# Fitting a nanobody to a DUF1795 domain

This site on a DUF1795 domain-containing protein from Alphaproteobacteria poses a mixed chemical problem. Arginines and aspartates lie among aromatic side chains and exposed strand backbone, so a binder has to cover greasy surface without stranding polar groups.

Target sequence: MRSMLAPCIAALMGLATPTLADTPVTYTDSGKALFQFEVPDFWTLRVGGPREIEDSAVGDARGVARVMGMRPVTDDNVWIGFVSPTGVSSIEGGIRYLQDIDKFLVKDPQVSGSSKATIGGLPAQVIRGTGRRDGRGINFTATVIDLPGNRVAVAVAILRDGADPAYVNDLNDIFGSFRSAR

Starting nanobody: QLQLQESGPGLVKPSETLSLTCTVSGGSISSGFPDWGWIRQPPGKGLEWIGDIFFFRFTYYNPSLENRVTISVDTSKNQFSLKLSSVTAADTAVYYCARILGELRGKLVIDVRGQGTLVTVSS

Here is the predicted structure of the unmutated complex.
């Protein structure tokens, strides 16, 4: 006769998923809040310091915008980053900014579509495509959001082949929580 | 299995630059979306995050150290490095390299760490 307490305990543990409120985050530049969103539970957040994106051949550069990166704590198949680049004031400018940084994020990008959107009540352009990263196929979604004060938010979401489709819900929740910081 | 190994001088003179290298084996430094970084533990004290680098370009430095710290990556050697300038006795510590996944509820999440190397700042 086997003593089987595990099925009841496992069922209880399976039902007791703690649902914590998403963590609010405010993106600031030079002490000014530009936008905010909520980070899903069990996603990590990293806030980068300033660094010139384009190169070392010109020497050190200043004024590189802060990058916020997020990913699930236990999974390397999905990532999203946000930045508001200095000196970029339009959706068109944000798209040019994306072209300048794509070699660091996505190799061999192939755009599959581009569409207008409204995110947090703000005009946005969404660019979708495929590419490679670390020798694996990926899908990307690049989003440029027009912000008050002649700024933009630029987001890049990367999903590697085999990513759990549930993470798309988390990405949608991040954008659903996006608001300009008035 | 991914392994990290610190290397560099164990003794550094005051006012000079501490320079350490972390060699990554059992995997590629380019894989996934982690940050590669450095932490240290001074004698009798807790762990202190020094900084990390993401996508080989975006650096996150501890504000108390940022004027003295540089982290860089050499993907061709599967290595990343730390330079800490103008050292004093207060920089004596065990230095660890690590793969950092980010922060969760205000705490760094580290999934792989080296065994550490003692660096002593002394005349």
């Amino acid at each position: 006769m086997r003593s089987m307490l595990a099925p009841c305990i496992a069922a209880l543990m399976g039902l007791a998923t703690p649902t914590l409120a998403d963590t609010p985050v405010t993106y600031t530049d030079s002490g000014k809040a530009l936008f905010q969103f909520e980070v899903p539970d069990f996603w990590t957040l990293r806030v980068g310091g300033p660094r010139e994106i384009e190169d070392s051949a010109v020497g050190d550069a200043r004024g590189v915008a802060r990058v916020m990166g997020m990913r699930p704590v236990t999974d390397d198949n999905v990532w999203i980053g946000f930045v508001s680049p200095t000196g970029v004031s339009s959706i068109e400018g944000g798209i040019r900014y994306l072209q300048d940084i794509d070699k660091f994020l996505v190799k061999d990008p192939q755009v599959s579509g581009s569409s207008k959107a409204t995110i947090g009540g703000l005009p946005a352009q969404v660019i979708r495509g495929t590419g490679r990263r670390d020798g694996r196929g990926i899908n990307f979604t690049a989003t440029v959001i027009d912000l008050p004060g002649n700024r933009v938010a630029v987001a890049v979401a990367i999903l590697r082949d085999g990513a759990d489709p549930a993470y798309v819900n988390d990405l949608n929740d991040i954008f659903g929580s996006f608001r300009s910081a008035r | 299995q991914l392994q990290l190994q610190e290397s560099g001088p164990g003794l550094v003179k005051p006012s000079e630059t501490l320079s350490l290298t972390c060699t990554v084996s059992g995997g590629s430094i380019s894989s996934g979306f982690p940050d590669w970084g450095w932490i240290r533990q001074p004698p009798g004290k807790g762990l202190e995050w020094i900084g990390d680098i993401f996508f080989f370009r975006f650096t996150y430095y501890n504000p108390s150290l940022e004027n003295r710290v540089t982290i860089s990556v050499d993907t061709s050697k599967n290595q990343f490095s730390l330079k800490l300038s103008s050292v004093t006795a207060a920089d004596t510590a065990v230095y660890y390299c690590a793969r950092i996944l980010g922060e969760l509820r205000g705490k760094l999440v580290i999934d792989v760490r080296g065994q550490g190397t003692l660096v002593t700042v002394s005349s």

Numbering runs sequentially along each chain, not by an antibody scheme. Initially, CDR1 sets F33 against target W79, R133 and I158, CDR2 reaches from target R46 to F104, and CDR3 follows target D41 through R46. Every structure here, and every gain, loss or absence of change, is a computational estimate rather than a measurement. Each mutant is compared with its parent, the best design so far.

## S31->G

S31->G is computed to be neutral and is not kept. Serine or glycine, this CDR1 residue only grazes target D134, so the hydroxyl seems to contribute little. Binder T59 loses its backbone hydrogen bond to target G49 without evident cost.

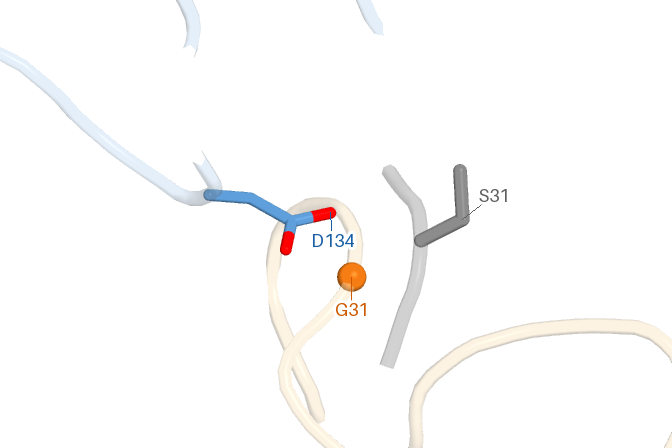
S31->G beside target D134, with the old side chain gray, the new one orange and the target blue. Here and below, any dashes link polar atoms that lie close in one sampled model; only those that persist from model to model count as bonds in the text.

## F54->Y, F55->Y and Y60->P

Together, F54->Y, F55->Y and Y60->P are predicted to diminish binding. In the parent's CDR2, both phenylalanines touch target W79, and Y60 lies along target R46 to G48. The mutant has no reliable pose. Buried hydroxyls or proline's backbone constraint could be responsible.

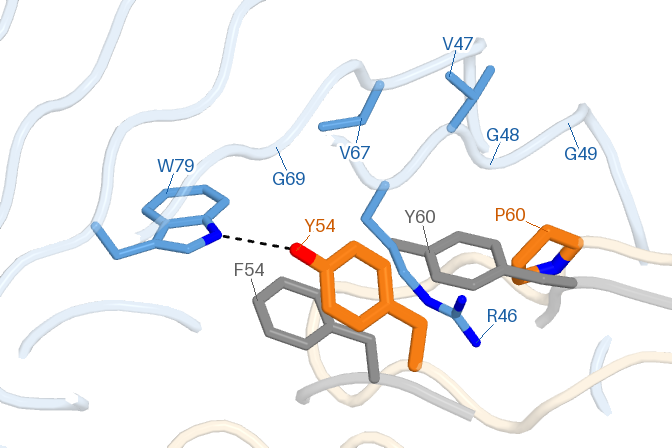
Y60->P and F54->Y near target R46 to G49, V67 and W79.

## D35->N

D35->N is computed to be favorable and is carried forward. This CDR1 residue gives up its salt bridge to target R46 but stays against it. Binder D52 and E103 already pair with that arginine, so another carboxylate may not repay the cost of shedding its water. Elsewhere, binder F58 gains target V64, while T59 loses its backbone bond.

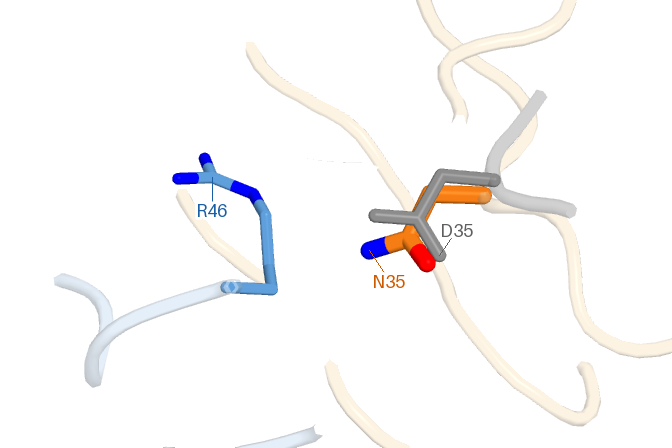
D35->N beside target R46.

## F55->Y, F58->E and E103->R

Combining F55->Y, F58->E and E103->R is predicted to diminish binding sharply. No dependable pose emerges, but the parent suggests hazards. Glutamate replaces a ring resting on target V64 and V67, arginine replaces the acid paired with target R46, and tyrosine adds a hydroxyl near target W79 and L105.

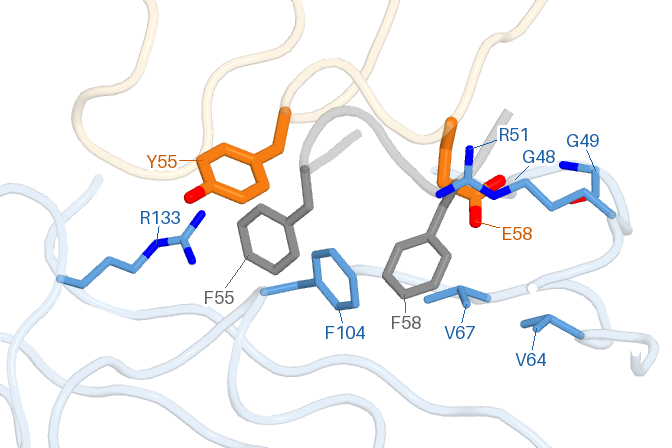
F55->Y and F58->E among target V64, V67, F104 and R133.

## S31->G, P34->S and Y60->V

The mutant with S31->G, P34->S and Y60->V is predicted to boost binding and becomes the parent. Where proline made no lasting contact, S34 hydrogen-bonds to target R71 and D76. The F33 backbone engages the same residues, and the G31 backbone reaches target D134 and R160, though G32 releases target R133. V60 keeps only target R46 of the tyrosine's partners. Removing proline plausibly lets CDR1 settle, but the substitutions are not separated here.

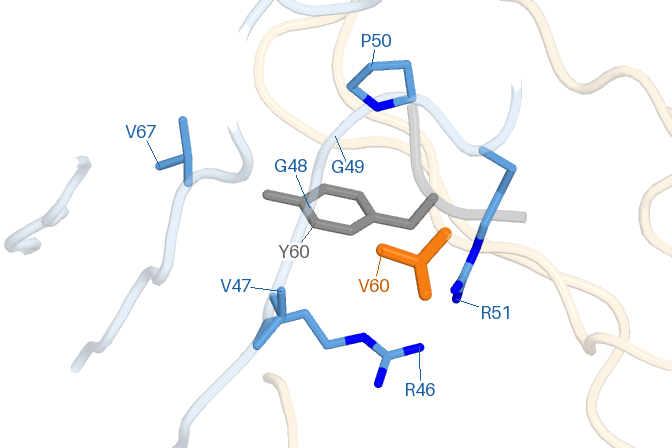
Y60->V beside target R46 to R51 and V67.

## G102->V

G102->V alone is computed to be strongly unfavorable. This CDR3 glycine skims target T44 to R46, between binder residues that hydrogen-bond to that strand through their backbones. The mutant cannot be placed reliably, and there is probably no room for a branched side chain.

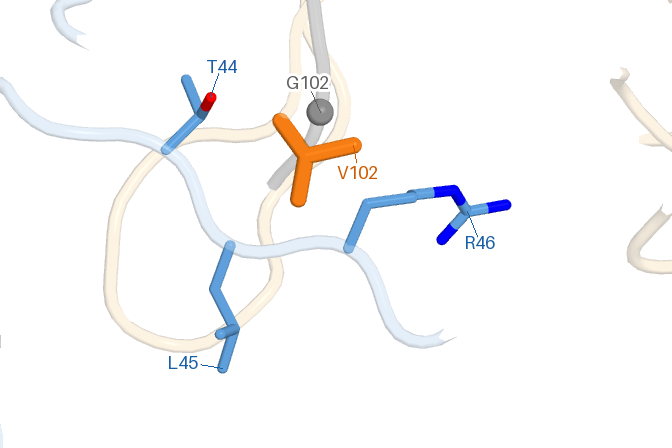
G102->V laid onto the parent's pose, against target T44, L45 and R46.

## F55->L and R57->I

Pairing F55->L with R57->I is computed to be favorable, and both stay. The pose shifts, with L55 surrendering the ring's contacts to target W79, L105 and R133 while I57 still meets target F104. Binder G31 gains a backbone bond to target R133, and T59 meets target R51. Shedding positive charge near an arginine-rich surface may help, although the contacts do not settle the cause.

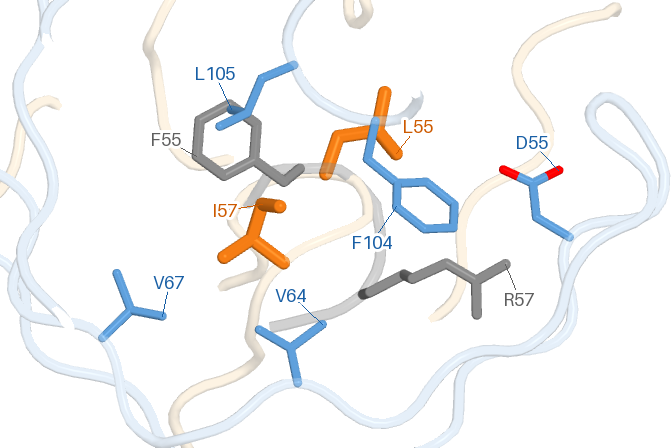
R57->I and F55->L near target V64, V67, F104 and L105, with the old binder laid onto the new pose.

## F56->R and G102->T

A large drop in binding is predicted for F56->R with G102->T. In the parent, F56 only brushes target F104, and G102 lies close along the target strand. The mutant has no trustworthy pose, but threonine branches like valine and may cause similar crowding. The added charge could also hurt.

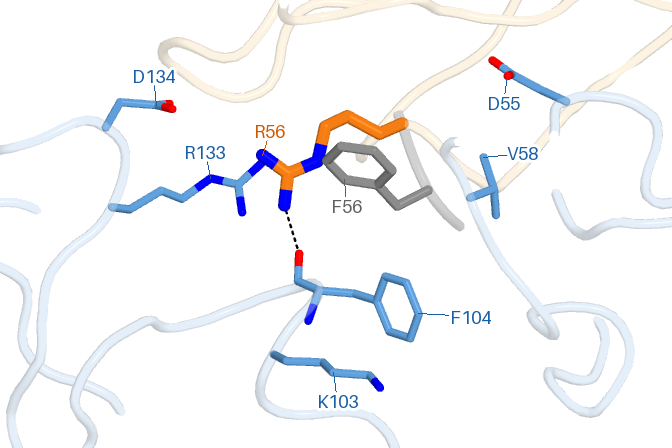
F56->R near target D55, K103, F104 and R133.

## G31->Y and E103->H

G31->Y plus E103->H is computed to be highly unfavorable, with no credible pose. The parent's G31 backbone bonds to target R133 and R160, a geometry that may not accommodate tyrosine. Histidine at 103, meanwhile, cannot replace glutamate's salt bridge to target R46.

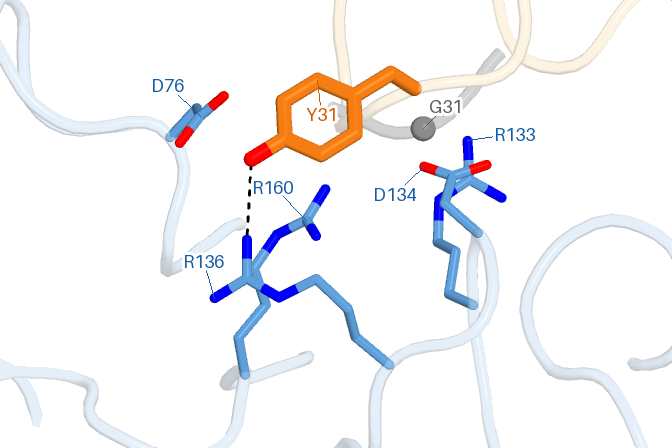
G31->Y among target D76, R133, D134 and R160.

## S28->R and F33->Y

S28->R and F33->Y are jointly predicted to diminish binding. R28 turns a hydrogen bond with target D134 into a salt bridge. Y33 keeps target W79, R133 and I158 but loses target N77, V78 and the backbone bond to R71, while G31 releases target R133. The new charge pair apparently cannot compensate for a less well seated CDR1.

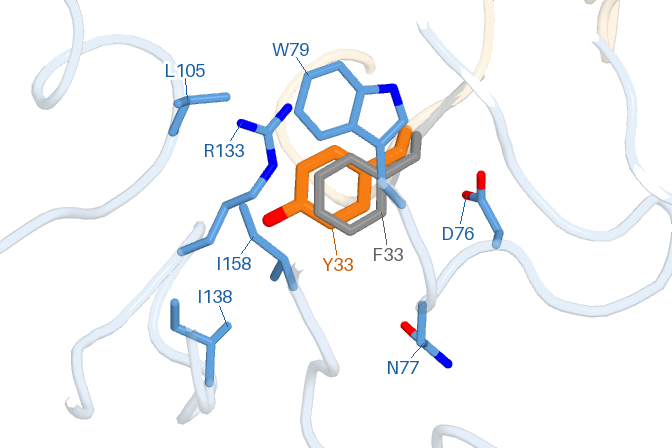
F33->Y among target D76, N77, W79, R133 and I158.

## F56->G

F56->G leaves predicted binding essentially unchanged, and the parent stands. The CDR2 ring only glances off target F104, and glycine makes no persistent contact, so this side chain looks dispensable in this parent.

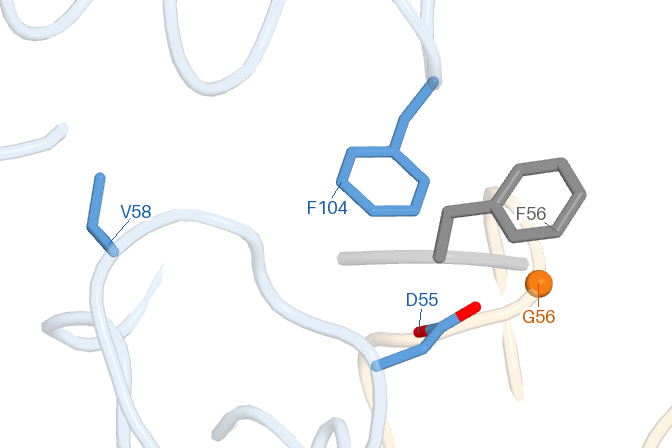
F56->G near target D55, V58 and F104.

## S30->A and I57->E

A boost in binding is predicted for S30->A with I57->E, and both are adopted. In a shifted pose, A30 rests against target D134 and bonds through its backbone to target R133, residues that serine hardly reached. E57 retains target F104 and pairs its backbone with that of target R51. The negative charge may suit that neighborhood, but no salt bridge appears.

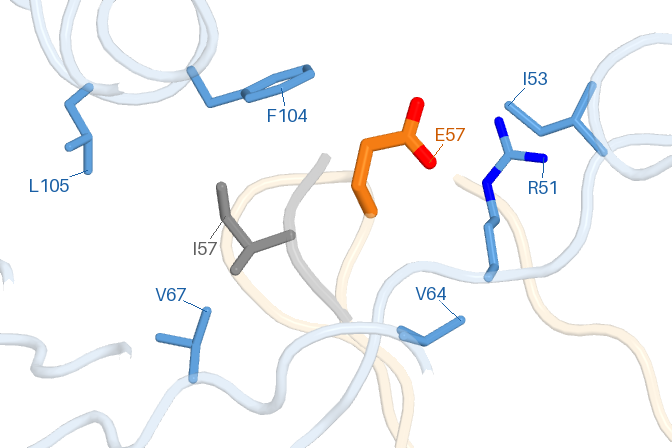
I57->E near target R51, I53 and F104.

## A30->G, V60->L and L104->Y

The combination of A30->G, V60->L and L104->Y is computed to be very unfavorable. In CDR3, Y104 keeps target F42 and adds target V73 and a hydrogen bond to D41. However, L60 moves from target R46 to V47, G30 loses alanine's hold, and binder G31 and F33 lose backbone bonds to target R133, R71 and D76. Loosening CDR1 may outweigh the gains.

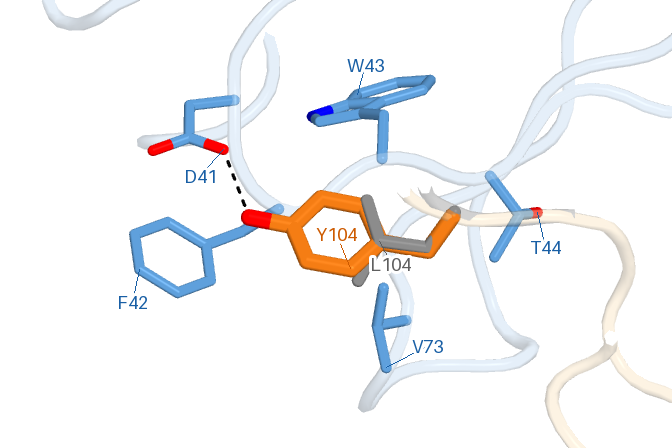
L104->Y beside target D41, F42 and V73.

## V60->Y

The reversion V60->Y is predicted to diminish binding greatly. Tyrosine again covers target R46 to G48, but binder F54 leaves target R46 and G48 for W79, and G32 loses its bond to target R133. The rings seem to compete for one surface, which valine leaves available to F54.

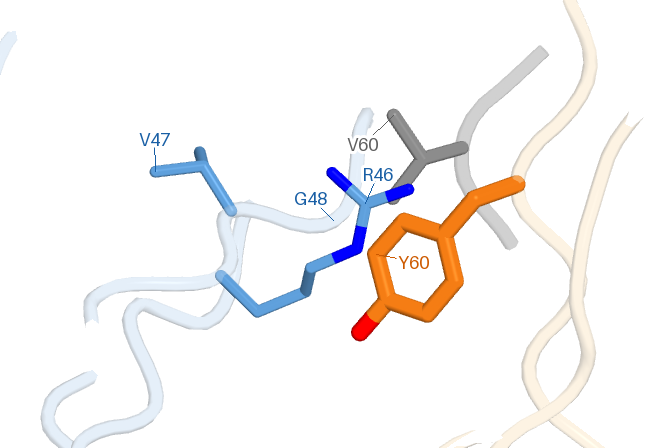
V60->Y against target R46, V47 and G48.

## A30->D, F33->K and E57->D

Introducing A30->D, F33->K and E57->D is computed to be strongly unfavorable. With no reliable mutant pose, the clues come from the parent. D30 would put an acid beside target D134, K33 would put charge where a ring meets target W79 and I158, and the shorter D57 might lose target F104.

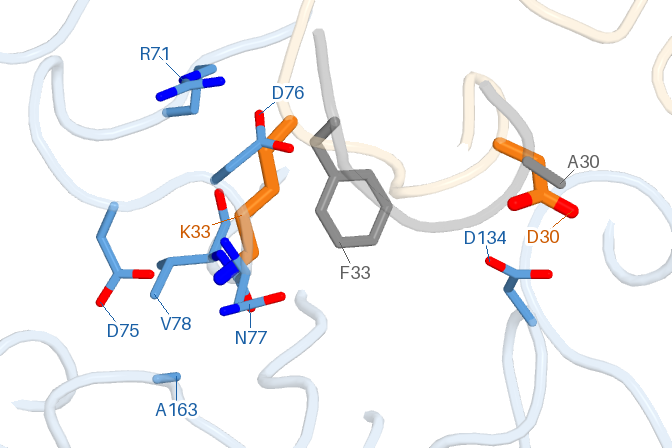
F33->K and A30->D laid onto the parent's pose, near target R71, D76, N77 and D134.

## F58->I and V60->Y

Predicted binding falls steeply with F58->I and V60->Y. The pose shifts, and isoleucine holds none of the ring's contacts with target G48, G49, P50 and V67. Binder F54 again moves to target W79. Since Y60 is already very costly alone, the isoleucine's share is uncertain.

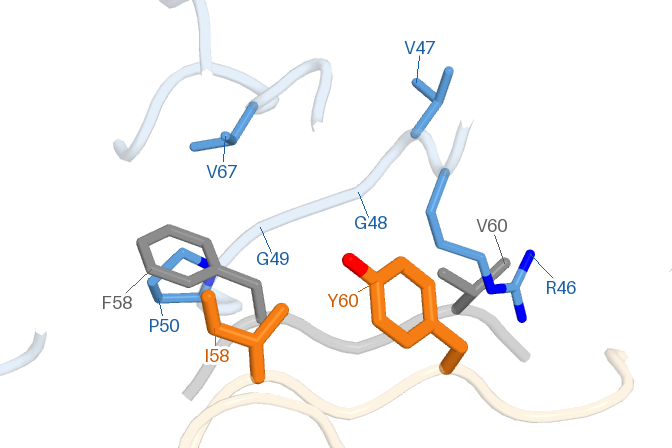
F58->I and V60->Y along target R46 to P50 and V67.

## E103->P

On its own, E103->P is predicted to diminish binding severely. In this parent, E103 no longer shows a salt bridge but still pairs its backbone with target L45. Proline lacks an amide hydrogen and restricts the chain, so it probably breaks that pairing, though no dependable pose confirms this.

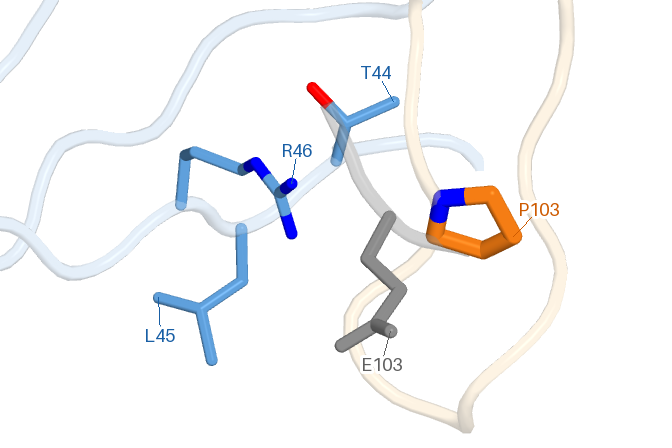
E103->P laid onto the parent's pose, beside target T44, L45 and R46.

## G102->K and R105->Y

G102->K with R105->Y is computed to be highly unfavorable, and the complex cannot be modelled with confidence. Tyrosine cannot keep R105's salt bridge to target D41, and lysine adds bulk where glycine approaches target T44 to R46.

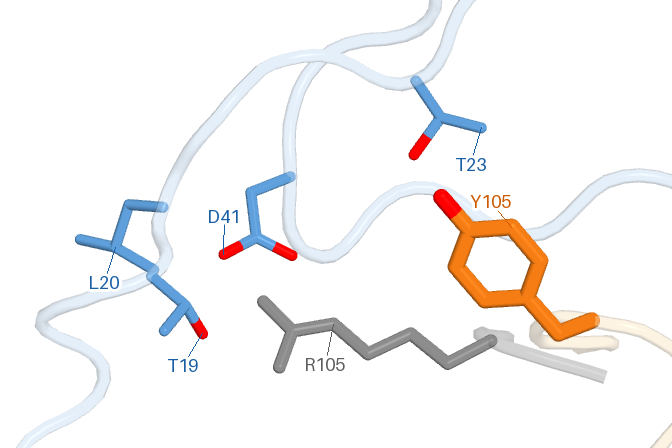
R105->Y laid onto the parent's pose, near target T19, L20, T23 and D41.

## The resulting nanobody

The best design is the mutant that introduces S30->A and I57->E. Relative to the start it carries S30->A, S31->G, P34->S, D35->N, F55->L, R57->E and Y60->V, and it is predicted to bind far better, through a confidently modelled interface.

Final sequence: QLQLQESGPGLVKPSETLSLTCTVSGGSIAGGFSNWGWIRQPPGKGLEWIGDIFLFEFTVYNPSLENRVTISVDTSKNQFSLKLSSVTAADTAVYYCARILGELRGKLVIDVRGQGTLVTVSS

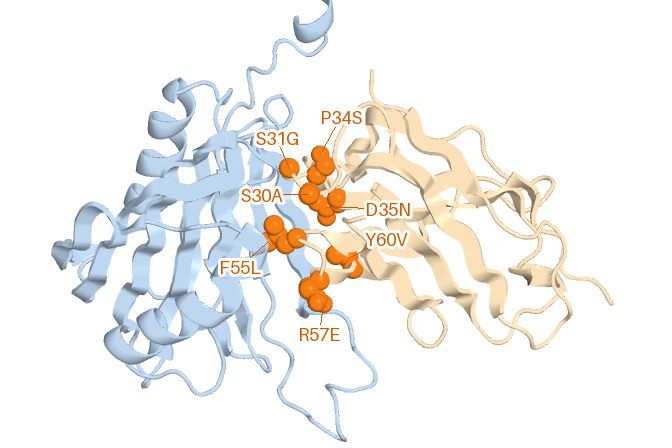
The final complex, with the target pale blue, the binder pale orange and side chains that differ from the start as orange spheres.

## What this target wants

In CDR1, the predictions favor small residues at 30 to 32, whose backbones reach target R133 and R160. They also favor phenylalanine at 33 against target W79 and I158, serine at 34 for target R71 and D76, and neutral asparagine at 35.

In CDR2, the favored design pairs D52 with target R46 and spreads F54 and F58 over target R46 to P50 and V67, with a compact valine at 60 leaving room. L55 ends up against target W79 and L105, while E57 and T59 pair their backbones with target R51 and G49.

In CDR3, the predictions favor glycine at 102, a backbone at 103 free to pair with target L45, leucine at 104 on target F42, and arginine at 105 for target D41. They argue most directly against valine at 102, proline at 103 and tyrosine at 60. Less certainly, because those substitutions come in groups, they also argue against other side chains at 102, bulk at 31, and charge in place of the rings at 33 and 58.